A protein surface that mixes charged, polar and oily side chains poses a chemical problem: a binder must fit its shape while making up for the water stripped from each polar group it buries. Here that surface is a largely helical site on an AHH domain-containing protein from Xanthomonas, and the binder is a nanobody. All structures and binding outcomes are computational estimates, and none has been measured.

Target sequence: MPASNVILHSHHVIEQSIFRRNPLLKKLVEHGFIDQDISTNRLYLPVEGSLADELETSPHRGRTRTSYTDGITLTLDEILDGPDGRAALTNDPVALKRVAEQINELQDTLKVALINGDVYATTPDRLTKEEANAQNRKTFSDI

Starting nanobody: QVQLQESGGGLVQPGGSLRLSCAASGTTFRLSRMGWYRQAPGKERELVASIGSIRGTEYAESVEGRFTISRDNVKNTLYLQMNSLKPEDTAMYYCRDFYTDSWGQGTQVTVSS

The two are predicted to dock like this:
Amino acid sequence: MPASNVILHSHHVIEQSIFRRNPLLKKLVEHGFIDQDISTNRLYLPVEGSLADELETSPHRGRTRTSYTDGITLTLDEILDGPDGRAALTNDPVALKRVAEQINELQDTLKVALINGDVYATTPDRLTKEEANAQNRKTFSDI
Amino acid sequence: QVQLQESGGGLVQPGGSLRLSCAASGTTFRLSRMGWYRQAPGKERELVASIGSIRGTEYAESVEGRFTISRDNVKNTLYLQMNSLKPEDTAMYYCRDFYTDSWGQGTQVTVSS
């Protein structure tokens, strides 16, 4: 019988490095609204690019595409620059809750886009890095 | 695929108000950036307003302060509240789903004294 192989890896939908850097996410973690390691922020994705292509989903193998990280970073910056983001940084409890809801919605949106192969955590076999980056930029523009 | 159906157009006097609706079919509405475009006779179709699932709203300069775009993700419906209407706002108004690149068939808005 064939030996077992690792088929799926757990992807942090919003990456750990973003959680470490972003002041809004730090504030929400501090107040117990979000956590980088719970299921809200996790999604299992195929390790092998060929399997990802077959399933028509994003693979997760190695370092995340810069275009993925940049899309999330820019979205969080827009939230931070808004009135709820600014108020959340000063510990306004209503603003903290509203921002946490926006972050949960971003996580849910990215999960569906990853599953549908509309955004890529890593490059699938059928695309070049630049094609994956271009698709990521388009998807972040279109959500 | 998403099917989009606009409604709420009509004839209105200058200074009046209308509320356009766009009903979307399908399960991906809440993911999509949605927008309203308009096209007057002899002119090119132009973006009026757009609203993202997460990211913010955008408005054409000609309508900012007068029009408000909004969405209801439970009803899968996009709205455009149009206040202080001017004759220049006369056009066919189209709903667009950016994610699927889908368009509705349009609803006519006519602003005339």

Numbering runs sequentially along each chain, with no antibody scheme. CDR1, CDR2 and CDR3 are the nanobody's binding loops.

What happens when arginine 33 to leucine is tried in CDR1? Predicted binding is reduced. A positive charge gives way to an oily branch, but neither version can be placed reliably on the target, so contacts cannot explain the result. The starting design stays.

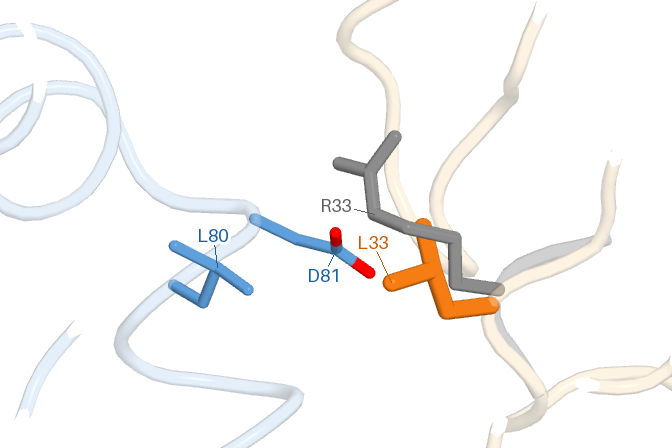
Arginine 33 to leucine near target Leu80 and Asp81, with the old binder laid onto the new pose, the old side chain gray, the new one orange and target residues blue. These views use one predicted model apiece and draw its polar contacts as dashes; the text follows the consensus of the predictions, so the two can differ.

Returning to the start, what does phenylalanine 98 to glutamine do in CDR3? It improves predicted binding. The nanobody now has a credible pose, in which Gln98 hydrogen-bonds to target Asp142. An amide probably suits that carboxylate better than a ring with no hydrogen-bond donor. This becomes the best design so far.

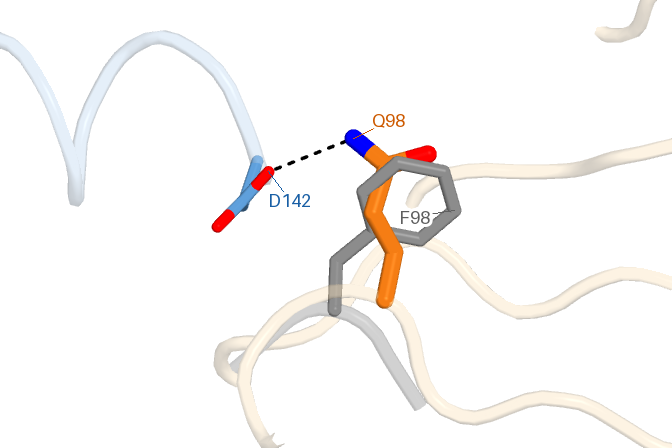
Phenylalanine 98 to glutamine, with target Asp142.

With Gln98 in place, how does arginine 55 to tyrosine fare in CDR2? Predicted binding is greatly reduced. Arg55 forms a salt bridge with target Glu78, hydrogen-bonds to Thr75 and the backbones of Phe140 and Ile143, and lies against Glu78 and Ile143. The variant has no reliable pose, plausibly because a neutral ring cannot replace that charged network. Arginine stays.

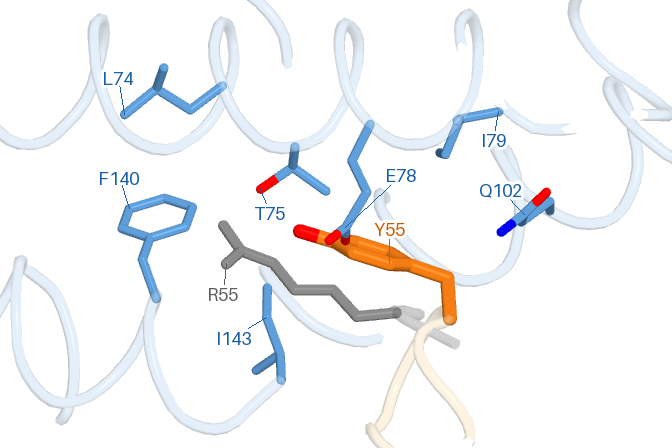
Arginine 55 to tyrosine, laid onto the earlier pose, with target Thr75, Glu78, Phe140 and Ile143.

Next door, what comes of glycine 56 to serine? Predicted binding falls sharply, and the pose becomes uncertain. Gly56 only grazes target Glu78, so contacts explain little. The loop may need glycine's backbone freedom, and glycine is kept.

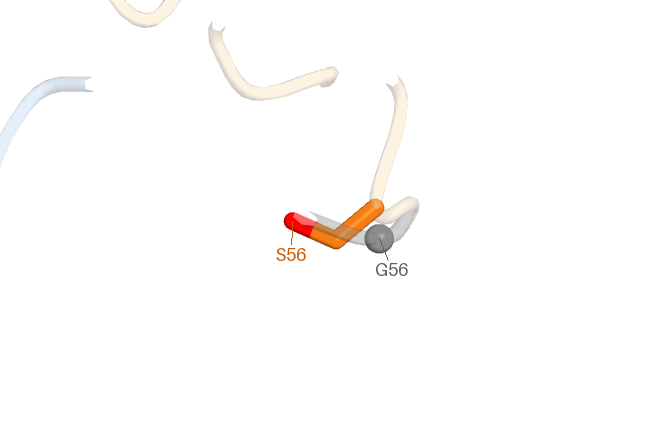
Glycine 56 to serine, laid onto the earlier pose, with no target residue close enough to draw.

How does the same loop take serine 53 to tyrosine? The result is a large reduction in predicted binding. Ser53 makes a backbone-to-backbone hydrogen bond with target Ile143, whereas the variant cannot be placed with confidence. A bulky ring may disrupt this close approach. Ser53 remains.

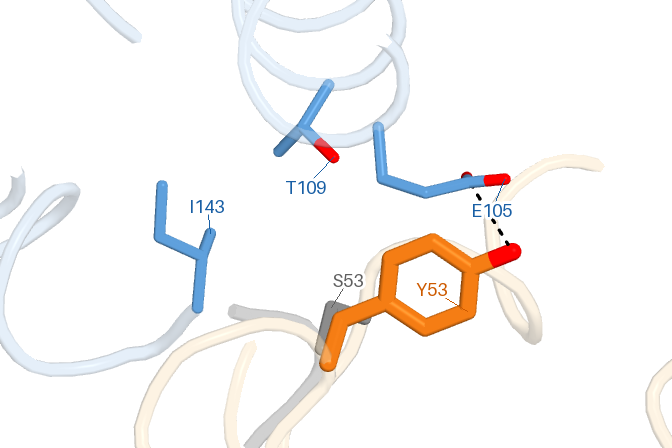
Serine 53 to tyrosine, with target Glu105, Thr109 and Ile143.

And glycine 52 to serine, also in CDR2? Predicted binding is improved. Gly52 just brushes target Asp142 and Ile143, while Ser52 hydrogen-bonds to the backbone of Ile143, the target's terminal residue. Its neighbors adjust: binder Ser53 gains contact with Glu105, Ser53 and Arg55 lose their backbone bonds to Ile143, and Arg55 no longer rests against it. The new bond and altered fit apparently outweigh those losses. The best design so far now carries Ser52 and Gln98.

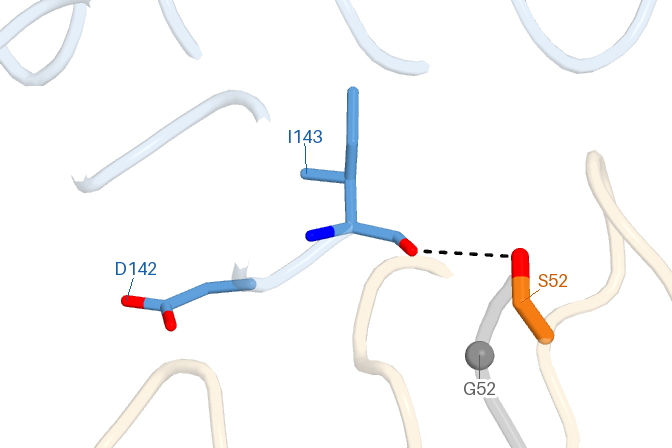
Glycine 52 to serine, with target Asp142 and Ile143.

In CDR3, what is the effect of tyrosine 99 to phenylalanine? Predicted binding drops steeply. Tyr99 hydrogen-bonds to target Asp118 and lies against Asp118, Asp142 and Ile143. Phe99 still touches Asp118 and Ile143 but loses the hydrogen bond and the Asp142 contact. The two side chains differ by one hydroxyl, which likely anchors the ring beside the acid. Tyrosine is retained.

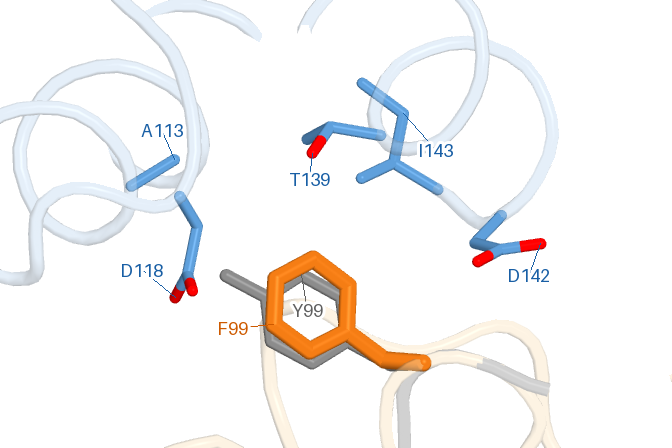
Tyrosine 99 to phenylalanine, with target Asp118, Asp142 and Ile143.

What follows from glutamine 98 to isoleucine? Predicted binding is much reduced. Gln98 now hydrogen-bonds to both target Asp142 and the Ser141 backbone. Ile98 preserves the contact with Asp142 but makes neither bond, suggesting that filling the space is not enough. Gln98 stays.

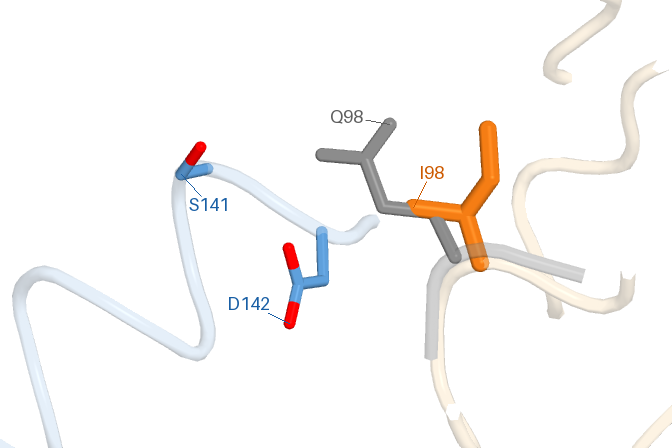
Glutamine 98 to isoleucine, with target Ser141 and Asp142.

Back in CDR1, how does arginine 33 to histidine perform? It greatly reduces predicted binding. Arg33 has a backbone-to-backbone hydrogen bond with target Asp142, and the variant has no dependable pose. Histidine could offer the same backbone bond, so this contact leaves the loss unexplained. Arginine's length or charge may matter, and Arg33 remains.

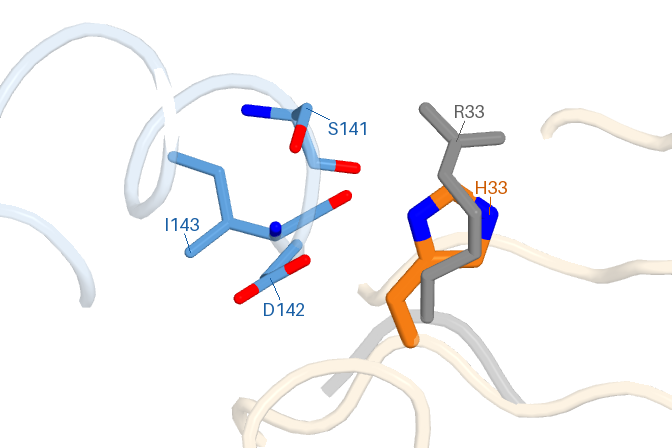
Arginine 33 to histidine, laid onto the earlier pose, with target Ser141, Asp142 and Ile143.

What does tyrosine 99 to isoleucine bring? Again predicted binding is far weaker, and the variant cannot be placed reliably. Isoleucine has neither a hydroxyl for target Asp118 nor a flat ring to lay against Asp142 and Ile143, which may account for the loss. Tyr99 is kept.

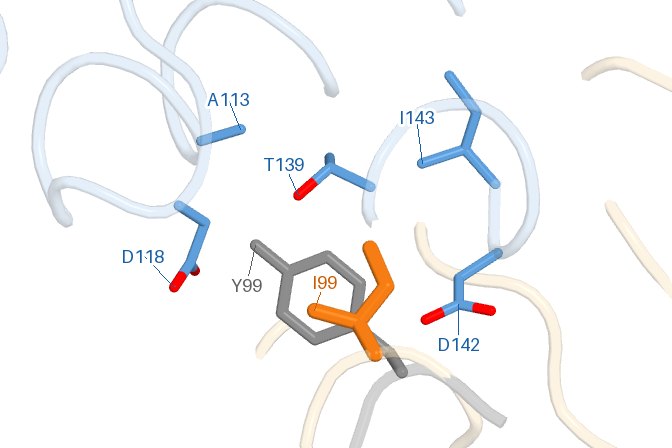
Tyrosine 99 to isoleucine, with target Asp118, Asp142 and Ile143.

How does glutamine 98 to arginine compare? This change improves predicted binding. Arg98 keeps the hydrogen bond to the target's Ser141 backbone and replaces the neutral bond to Asp142 with a salt bridge. The backbone of binder Tyr99 also gains a hydrogen bond to Asp142. Taken with phenylalanine and isoleucine, this suggests that the position rewards a donor, especially a positive one. Arg98 joins Ser52 in the best design so far.

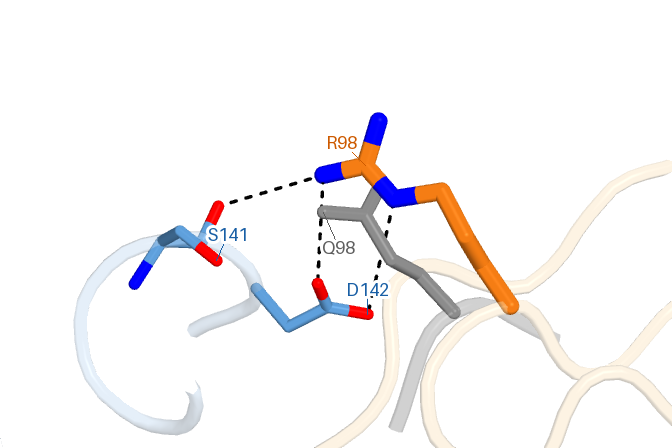
Glutamine 98 to arginine, with target Ser141 and Asp142.

What happens in CDR1 with serine 32 to tyrosine? Predicted binding is sharply reduced. Ser32 scarcely meets target Asp142, whereas Tyr32 presses against Asp142 and Ile143, and the pose shifts. Binder Leu31 and Ile54 gain contacts with Thr109, and Arg33 bonds to the Ile143 backbone. However, binder Thr27 loses its hydrogen bonds to Asn116, and Arg30 no longer lies against Asp108. The ring seems to gain local contact at the expense of the wider fit, and Ser32 stays.

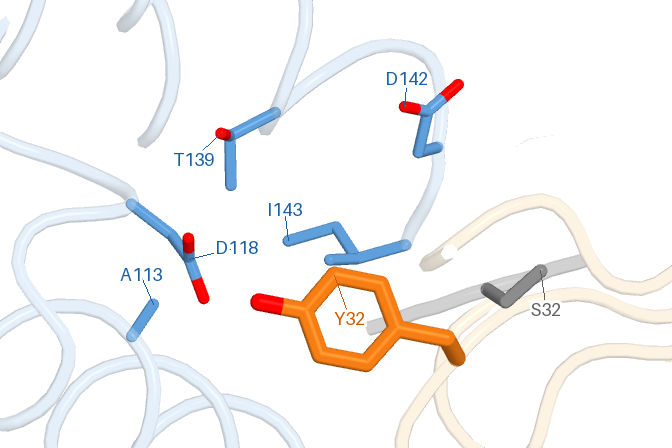
Serine 32 to tyrosine, with target Asp142 and Ile143.

Where does tyrosine 99 to serine lead? Predicted binding suffers a large reduction. In this design, Tyr99 hydrogen-bonds to target Asp118, Gln135 and Thr139, while its backbone bonds to Lys138 and Asp142. Ser99 retains only the Lys138 backbone bond and contact with Asp142. Binder Arg33 gains a bond to the Ser141 backbone, but the Thr27–Asn116 bonds and Arg30–Asp108 contact disappear. A hydroxyl evidently needs the ring's reach, so Tyr99 remains.

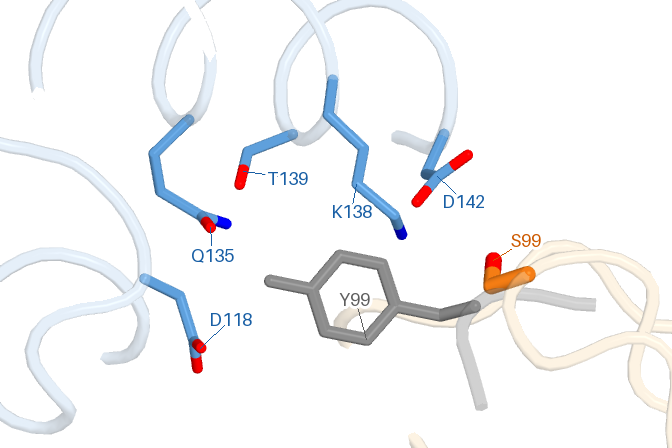
Tyrosine 99 to serine, with target Asp118, Gln135, Lys138, Thr139 and Asp142.

What about serine 32 to isoleucine? Predicted binding is strongly reduced. Serine's glancing contact with target Asp142 gives way to contact with Ile143, and binder Arg33 and Arg55 gain contacts with Asp142 and Ile143, respectively. Yet Thr27 again loses Asn116, and Arg30 loses its salt bridge to Asp108. As with tyrosine, added bulk probably unseats CDR1. Serine is kept.

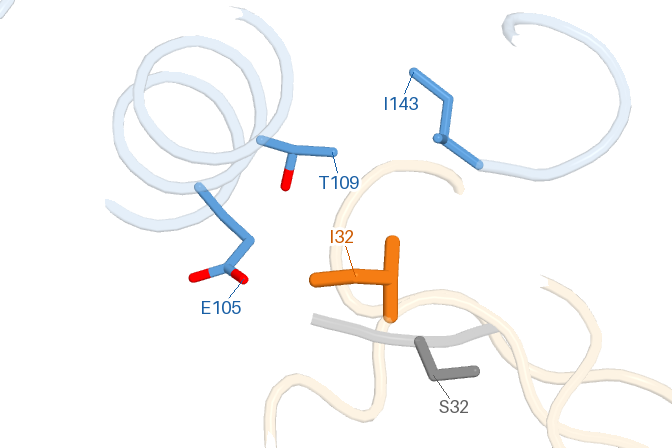
Serine 32 to isoleucine, with target Glu105, Thr109 and Ile143.

With Ser52 and Arg98 present, how does arginine 55 to tyrosine fare in this round? Predicted binding is once more greatly reduced. Tyr55 hydrogen-bonds to target Thr75 and rests against Thr75 and Glu78, but the Glu78 salt bridge and Phe140 backbone bond are gone. Binder Arg33 gains bonds to Asp142 and Ile143, and Ile54 meets Ile79, while the Thr27–Asn116 bonds and Arg30–Asp108 contact are lost. Both attempts point to a need for arginine's charge and multiple donors, and Arg55 stays.

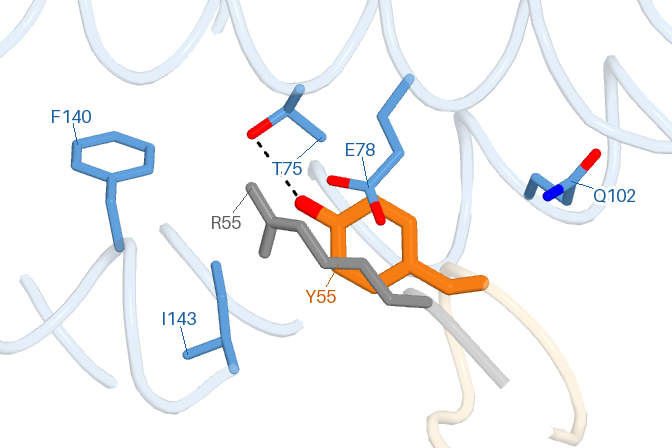
Arginine 55 to tyrosine, with target Thr75, Glu78, Phe140 and Ile143.

The best design overall carries glycine 52 to serine and, by way of glutamine, phenylalanine 98 to arginine. Its predicted binding is much improved over the start, though the modelled interface is only moderately confident.

Final nanobody: QVQLQESGGGLVQPGGSLRLSCAASGTTFRLSRMGWYRQAPGKERELVASISSIRGTEYAESVEGRFTISRDNVKNTLYLQMNSLKPEDTAMYYCRDRYTDSWGQGTQVTVSS

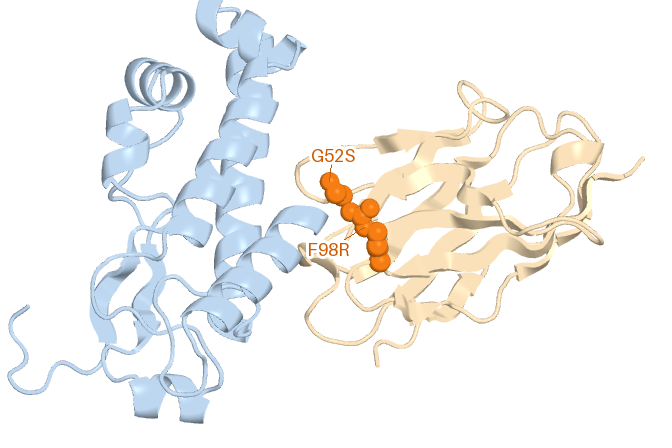
The whole final complex, with the target pale blue, the binder pale orange and side chains that differ from the start as orange spheres.

For this target, the predictions favor positive side chains facing its acids: binder Arg98 at Asp142 and Arg55 at Glu78. They favor Tyr99, whose ring carries a hydroxyl out to Asp118, and a small donor, Ser52, beside the Ile143 backbone. Other modelled contacts were not tested by direct substitution: binder Arg30 pairs with Glu105 and Asp108, Thr27 bonds to Asn116, and framework Asn73 bonds to Glu105. Binder Leu31 supplies oily contact with Val112 and Ala113, as Ile54 does with Leu106 and Ile143. The predictions also favor keeping Arg33 and Gly56, for less clear reasons. They argue against bulk at binder positions 32 and 53, and against trading the charged or hydrogen-bonding groups at 55, 98 and 99 for side chains that mainly fill space.